Student: The target is a SprT-like protein from Staphylococcus: MNNQELQKLTESIAMNDFNQPFQHRVFFNKRLRTTGGRYMLESHHIEINPKQYETYGKQALIDIIKHELCHYFLHIEGKGYQHKD

The starting antibody Fv is: VH: DVQLQESGPSLVKPSQTLSLTCSVTGDSVRRLILSWIRKFPGNRLEYMGFVMSSGETHYNPSLKSRISITRDTSKNQYYLDLNSVTTEDTATYYCANNGGDYWGQGTLVTVSA VL: DIVLTQSPATLSVTPGNSVSLSCRASQSVIFFLHWYQQKSHESPRLLIKYADILESGIPSRFSGSGSGTDFTLSINSVETEDFGMYFCQQNLSSVRTFGGGTKLEIK

Predicted starting complex, target first:
Amino acid sequence: MNNQELQKLTESIAMNDFNQPFQHRVFFNKRLRTTGGRYMLESHHIEINPKQYETYGKQALIDIIKHELCHYFLHIEGKGYQHKD
Amino acid sequence: DVQLQESGPSLVKPSQTLSLTCSVTGDSVRRLILSWIRKFPGNRLEYMGFVMSSGETHYNPSLKSRISITRDTSKNQYYLDLNSVTTEDTATYYCANNGGDYWGQGTLVTVSA
Amino acid sequence: DIVLTQSPATLSVTPGNSVSLSCRASQSVIFFLHWYQQKSHESPRLLIKYADILESGIPSRFSGSGSGTDFTLSINSVETEDFGMYFCQQNLSSVRTFGGGTKLEIK
Repeated sequence: MNNQELQKLTESIAMNDFNQPFQHRVFFNKRLRTTGGRYMLESHHIEINPKQYETYGKQALIDIIKHELCHYFLHIEGKGYQHKD
Repeated sequence: DVQLQESGPSLVKPSQTLSLTCSVTGDSVRRLILSWIRKFPGNRLEYMGFVMSSGETHYNPSLKSRISITRDTSKNQYYLDLNSVTTEDTATYYCANNGGDYWGQGTLVTVSA
Repeated sequence: DIVLTQSPATLSVTPGNSVSLSCRASQSVIFFLHWYQQKSHESPRLLIKYADILESGIPSRFSGSGSGTDFTLSINSVETEDFGMYFCQQNLSSVRTFGGGTKLEIK
């Protein structure tokens, strides 16, 4: 899986499971050692450890993406961006 | 547990507007991502569309000129309006969540003079 | 729109035998391909998500495979309750689409 496919997957999970668009970037970072992924507060980017997909497969990747999207959306909502309900 | 139930008329005349309601229990339409799907005679399924919490709409392009999907969070309801119906709109109409693990029982709508 | 083509349209099988159902996409859906079962007078039931992940509560005789454009649903040792319609569905695009379905019937 390449970064373009990861971007599409993450955008689709955001829409399908969170009812919100993911509007920033996601990419694999091979320098991640022990963490499955991370959300970058300043840039709003998500980084994914490619070893998680390579070692544990599709479900692990999906779960990590959902976890990082939770951080992304909570951070965006904490800034008041989604306070329209 | 989450339950979805469709309601509305079972018979609509050509050129009228078909209006359906999906009532939700066990969760909120604010959190659930709901969609309308229909099954035609002959067992063909068609995804009709959904609306996001932001108000952004995602409609099947073949229906875009005729369809409106809305929700009311205070009533915990999700709505479908389909304008200018013809006999080709005869189908069983379902509401379902985007994950596809919760479906209403469906309501048959016949469009006939 | 992403068109999903299912084959065969009808599949006749004797209970106890194994079958495979095909779904082909007009363009890559990566692995955003899901399988549903619909029996007479019932709503669709999710069987397989993301091409090969078995939904909770679905018997292990069901399995999925494939990626990109070519996908397969397999049923090992078909049981009498398995007869009905089977649909693939993609949600990579916000314009979600279903395949035309495969009817699984008793031989």

Where do they meet?

Tutor: Numbering sequentially along each chain, the light loops cover a mostly helical face including target L9, S12, N16 and K58. The heavy loops reach target M15 and the loop from N19 to P21. All structures and outcomes here are predictions, with no experimental confirmation. Each candidate is made from, and compared with, the reference, our best design so far.

Student: Heavy H58 grazes target M15, light D52 forms a salt bridge with target K58, and light L92's backbone hydrogen-bonds to target S12. Does heavy H58W with light D52N/L92F improve predicted binding?

Tutor: No, it declines sharply, and no reliable pose emerges. Losing the salt bridge may contribute, but the three mutations cannot be separated.

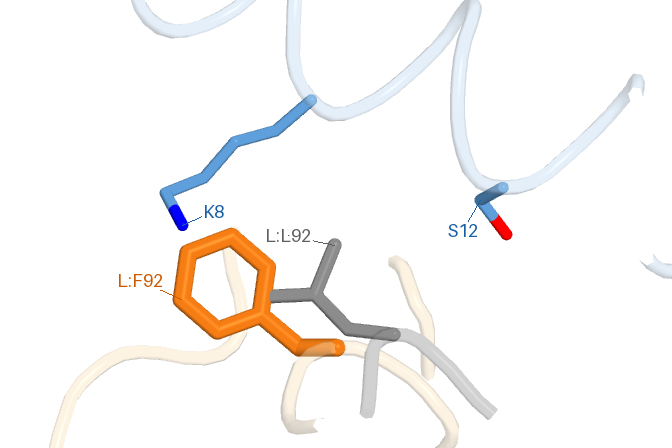
Light L92F near target K8 and S12, with the old side chain gray, the new one orange and target residues blue. In every panel, a dashed line is a polar contact in that particular model; only those that persist from model to model count as bonds in the text.

Student: Light I30, in CDR-L1, rests against target E5 and K8. With I30S, does the binder hold on differently?

Tutor: Yes, it is predicted to lose hold. Serine makes no lasting contact, and light S94 leaves target M15. Serine is probably too small and polar to cover the carbon stems of those charged side chains.

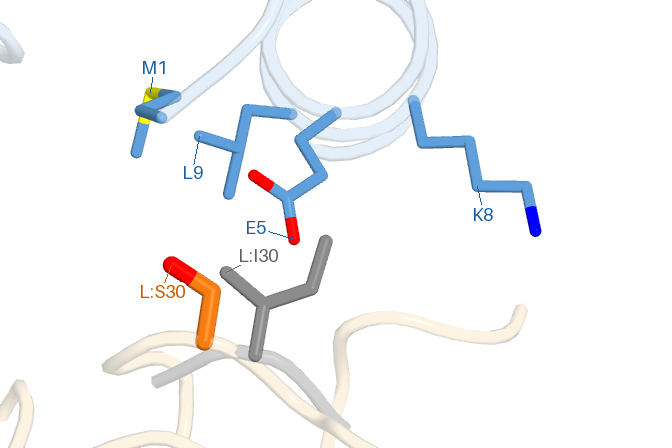
Light I30S with target M1, E5, K8 and L9.

Student: Heavy N98 touches target N16, as does light N91, whose backbone bonds to target S12 and N16. Light L92's backbone also bonds to S12. What is your verdict on heavy N98G with light N91D/L92F?

Tutor: Favourable; predicted binding goes up, making this the reference. The pose shifts. Heavy G98's backbone bonds to target N19, light D91 hydrogen-bonds to target S12 and N16, and light F92 lies against target K8. Heavy I33 also gains a backbone bond to target N19. Glycine may make room while aspartate accepts hydrogen bonds, but no mutation earns individual credit.

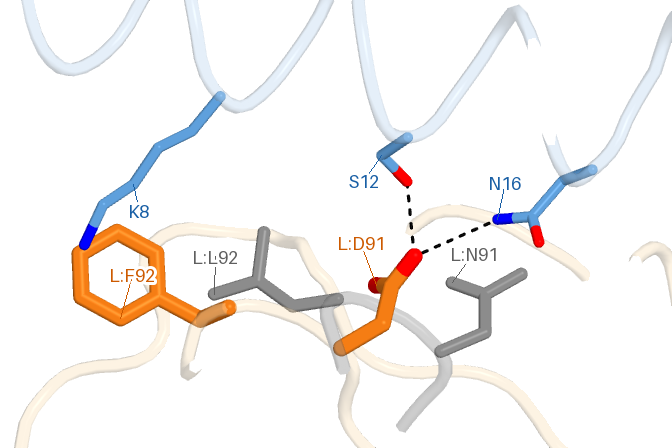
Light N91D/L92F with target K8, S12 and N16.

Student: Heavy I33 now nestles against target M15 and N19 through P21, heavy S54 brushes target Q23, and heavy G98 bonds to target N19. Does heavy I33F/S54W/G98E push affinity up or down?

Tutor: Far down in the prediction, with no dependable pose. All three side chains grow, so crowding is plausible, though the culprit is unclear.

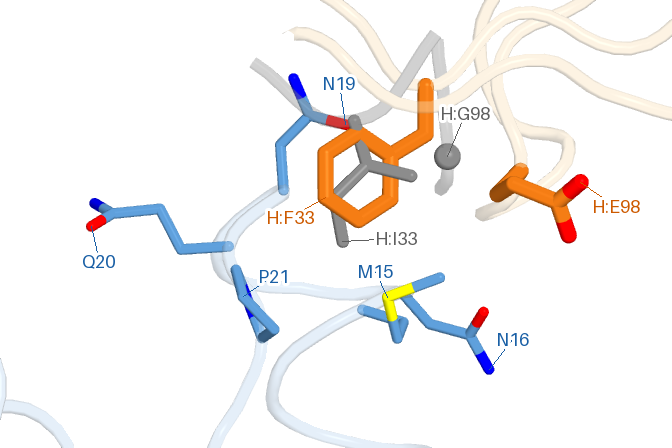
Heavy I33F/G98E with target M15, N16, N19, Q20 and P21.

Student: Heavy R30, in CDR-H1, has no persistent target contact. How does R30K change affinity?

Tutor: The prediction leaves it about unchanged. Lysine keeps the positive charge and likewise finds no partner, so the reference stands.

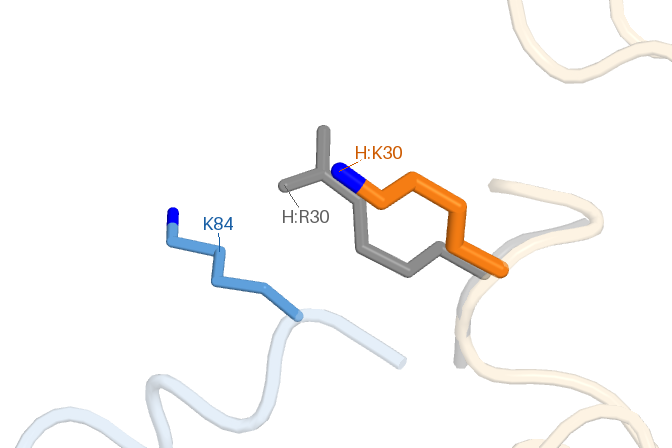
Heavy R30K with target K84.

Student: Heavy H58, in CDR-H2, has no stable contact in this pose. Does H58K hurt binding?

Tutor: No, it is predicted to help, and this becomes the reference. The lysine makes no stable contact either, so the contacts do not explain the gain.

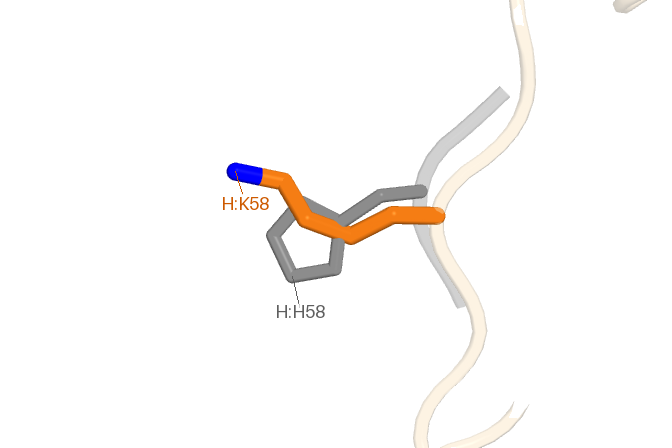
Heavy H58K, with no target residue close enough to draw.

Student: Light A51, in CDR-L2, only skims target K58. Does A51T improve on the reference?

Tutor: No, predicted binding is on a par, so alanine stays. Threonine skims the same lysine, suggesting spare room but little to gain. Hydrogen bonds from heavy N97 to target N19 and heavy G99 to target M15 disappear without evident cost.

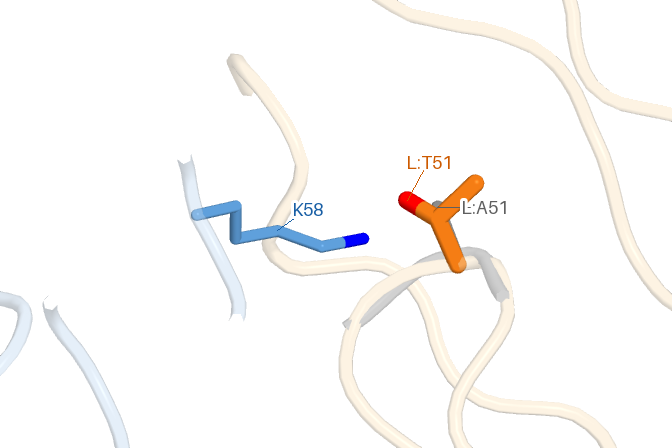
Light A51T with target K58.

Student: Light F31, in CDR-L1, sits against target M1, L9 and K58. Does the binder hold on differently with F31D?

Tutor: Yes, its predicted hold is far weaker, and no trustworthy pose remains. Aspartate could in principle pair with the lysine, but this largely greasy patch probably needs a nonpolar cover and penalizes a buried charge.

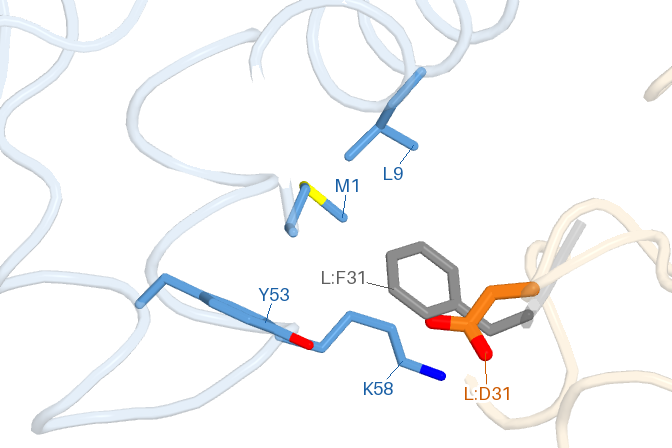
Light F31D with target M1, L9, Y53 and K58.

Student: Its neighbour, light F32, contacts target K8, L9 and S12. What is your verdict on F32L?

Tutor: Favourable; computed binding rises, and this is the new reference. Leucine keeps all three contacts. Light Y50 gains a hydrogen bond to target D17, while heavy N97 loses touch with target N19. The smaller side chain may let the surrounding loops settle better against the helix.

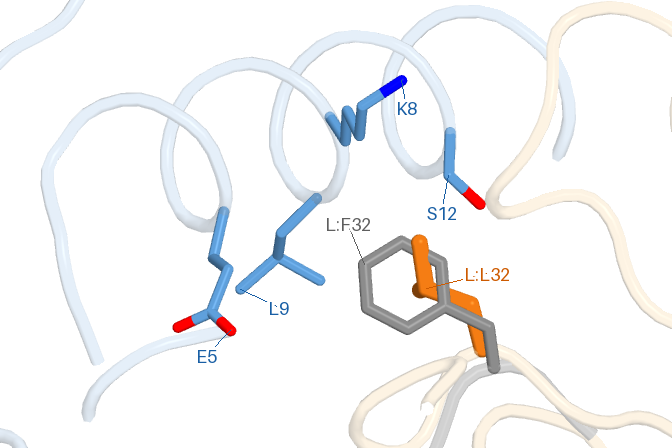
Light F32L with target E5, K8, L9 and S12.

Student: Heavy L32, in CDR-H1, leans on target N19. Does L32I push affinity up or down?

Tutor: Neither direction, the prediction suggests. Isoleucine only grazes N19, so that contact seems to matter little. Leucine stays.

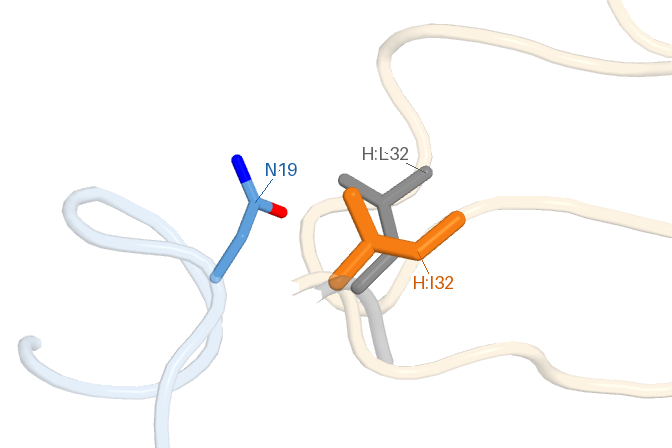
Heavy L32I with target N19.

Student: Heavy G98 lies lightly against target M15, N16 and N19. Light D91 bonds to target S12 and N16, and light F92 covers target E5 and K8. How does heavy G98Q with light D91E/F92K change affinity?

Tutor: It is predicted to lower it greatly. Heavy Q98 meets target M15 and light E91 keeps both bonding partners, but light K92 hardly reaches target K8. Heavy I33 also loses target Q20 and P21. The longer side chains at heavy 98 and light 91 may disturb the fit, or the lost ring may matter most.

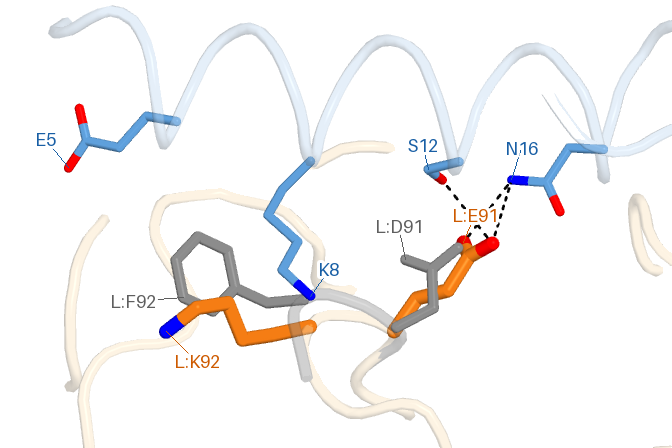
Light D91E/F92K with target E5, K8, S12 and N16.

Student: Heavy F50, in CDR-H2, presses on target M15. Does F50Y hurt binding?

Tutor: No, predicted binding is essentially unchanged, and phenylalanine stays. Tyrosine keeps the contact, and light R96 now touches that methionine too. Either ring seems to suit it, with no evident benefit from the hydroxyl.

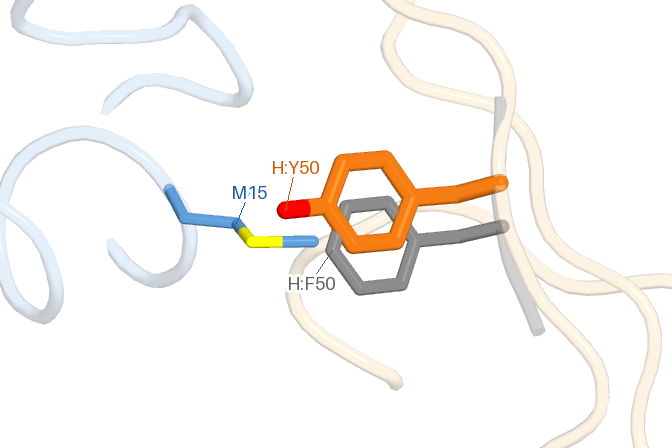
Heavy F50Y with target M15.

Student: Light I30 touches target E5, and light F92 covers target E5 and K8. Light Y50 rests on target I13 and I62, bonding to D17 and, through a backbone bond, K58. Does light I30M/Y50Q/F92Y improve binding?

Tutor: No, predicted binding declines steeply. Light M30 still touches target E5, and light Y92 keeps target K8 but not E5. Light Q50 retains only the backbone bond, and light R96 loses its bond to target N16. Uncovering the two target isoleucines and losing the D17 bond is a plausible cause, though it is not isolated.

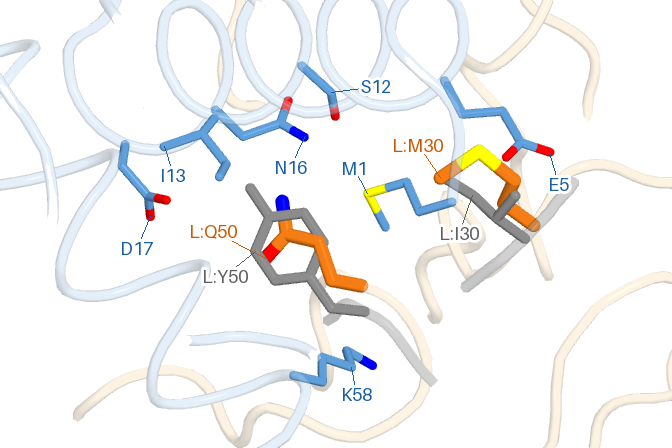
Light Y50Q/I30M with target M1, E5, S12, I13, N16, D17 and K58.

Student: Heavy I33 spans target M15 and N19 through P21, heavy N97 brushes target N19, and light L32 contacts target K8, L9 and S12. Does heavy I33V/N97Q with light L32F alter the hold?

Tutor: Yes, the modelled hold weakens. Heavy V33 no longer reaches target M15, although heavy Q97 rests on target N19. Light F32 keeps the same partners, but light Y50 trades its bond to target D17 for bonds to S12 and N16. This fits the earlier preference for leucine at light 32, though the shorter valine may also cost something.

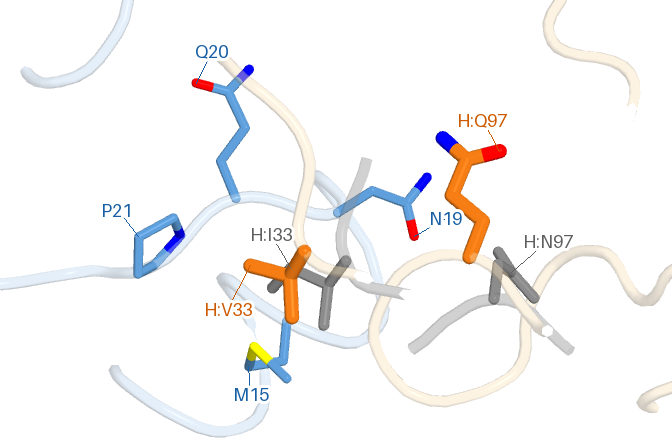
Heavy I33V/N97Q with target M15, N19, Q20 and P21.

Student: Light F31 now contacts target M1, L9, Y53, K58 and I62. What is your verdict on F31L?

Tutor: Unfavourable; predicted binding goes down, though less than with aspartate. Leucine keeps only target L9 and K58, and light Y50 loses its backbone bond to that lysine. Being nonpolar seems insufficient here; the broad ring probably spans the patch better.

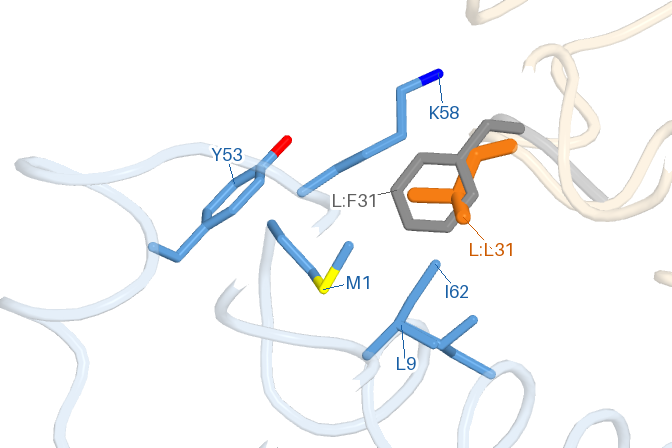
Light F31L with target M1, L9, Y53, K58 and I62.

Student: Light R96, in CDR-L3, hydrogen-bonds to target N16. Does R96K push affinity up or down?

Tutor: Neither, as predicted, so arginine stays. Lysine gives up the bond and lies against target M15. The new contact may compensate, or the bond may contribute little.

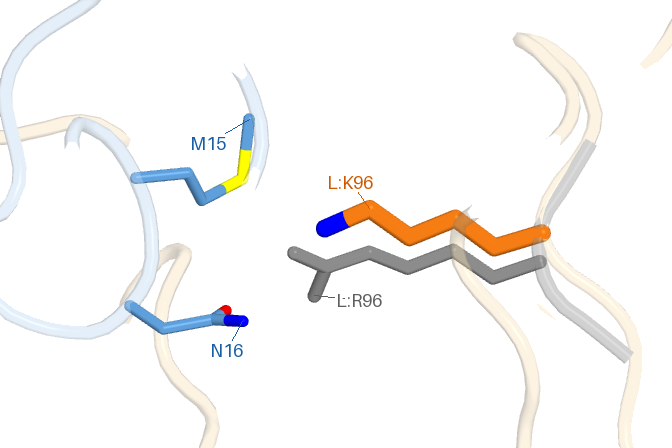
Light R96K with target M15 and N16.

Student: Which design is best overall?

Tutor: The one carrying heavy H58K/N98G and light F32L/N91D/L92F. Its predicted binding is far better than the start's, with a confidently modelled interface: VH: DVQLQESGPSLVKPSQTLSLTCSVTGDSVRRLILSWIRKFPGNRLEYMGFVMSSGETKYNPSLKSRISITRDTSKNQYYLDLNSVTTEDTATYYCANGGGDYWGQGTLVTVSA VL: DIVLTQSPATLSVTPGNSVSLSCRASQSVIFLLHWYQQKSHESPRLLIKYADILESGIPSRFSGSGSGTDFTLSINSVETEDFGMYFCQQDFSSVRTFGGGTKLEIK

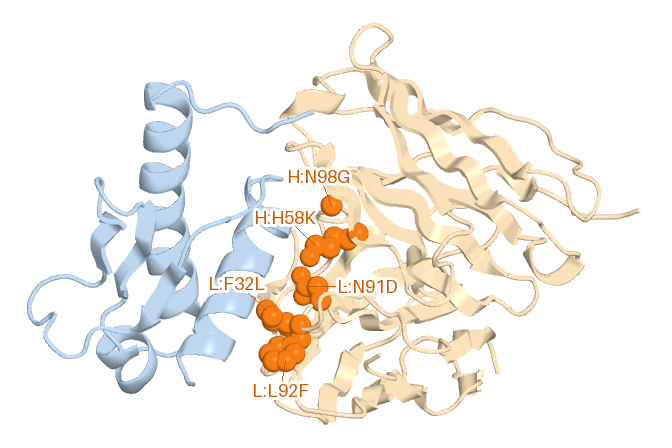
The final complex, target pale blue and binder pale orange, with side chains that differ from the start as orange spheres.

Student: What does this target want from a binder?

Tutor: The predictions favour a closely fitted nonpolar cover on the helical face. The clearest evidence supports phenylalanine at light 31 over the patch around target L9, the smaller leucine at light 32, and isoleucine rather than serine at light 30. Heavy 50 accepts either phenylalanine or tyrosine against target M15. Lysine is favoured at heavy 58, for no visible reason.

Other preferences rest on combined mutations. They are isoleucine at heavy 33 against the target's N19 loop, glycine at heavy 98, tyrosine at light 50 over target I13 and I62, aspartate at light 91 for target S12 and N16, and phenylalanine at light 92 against target K8. The final model also has salt bridges from light D52 to target K58 and from light K49 to target D17, neither tested alone.

The predictions argue against shrinking or charging light 31, or putting a small polar residue at light 30. More tentatively, they discourage enlarging heavy 33 and 98 or removing the rings at light 50 and 92.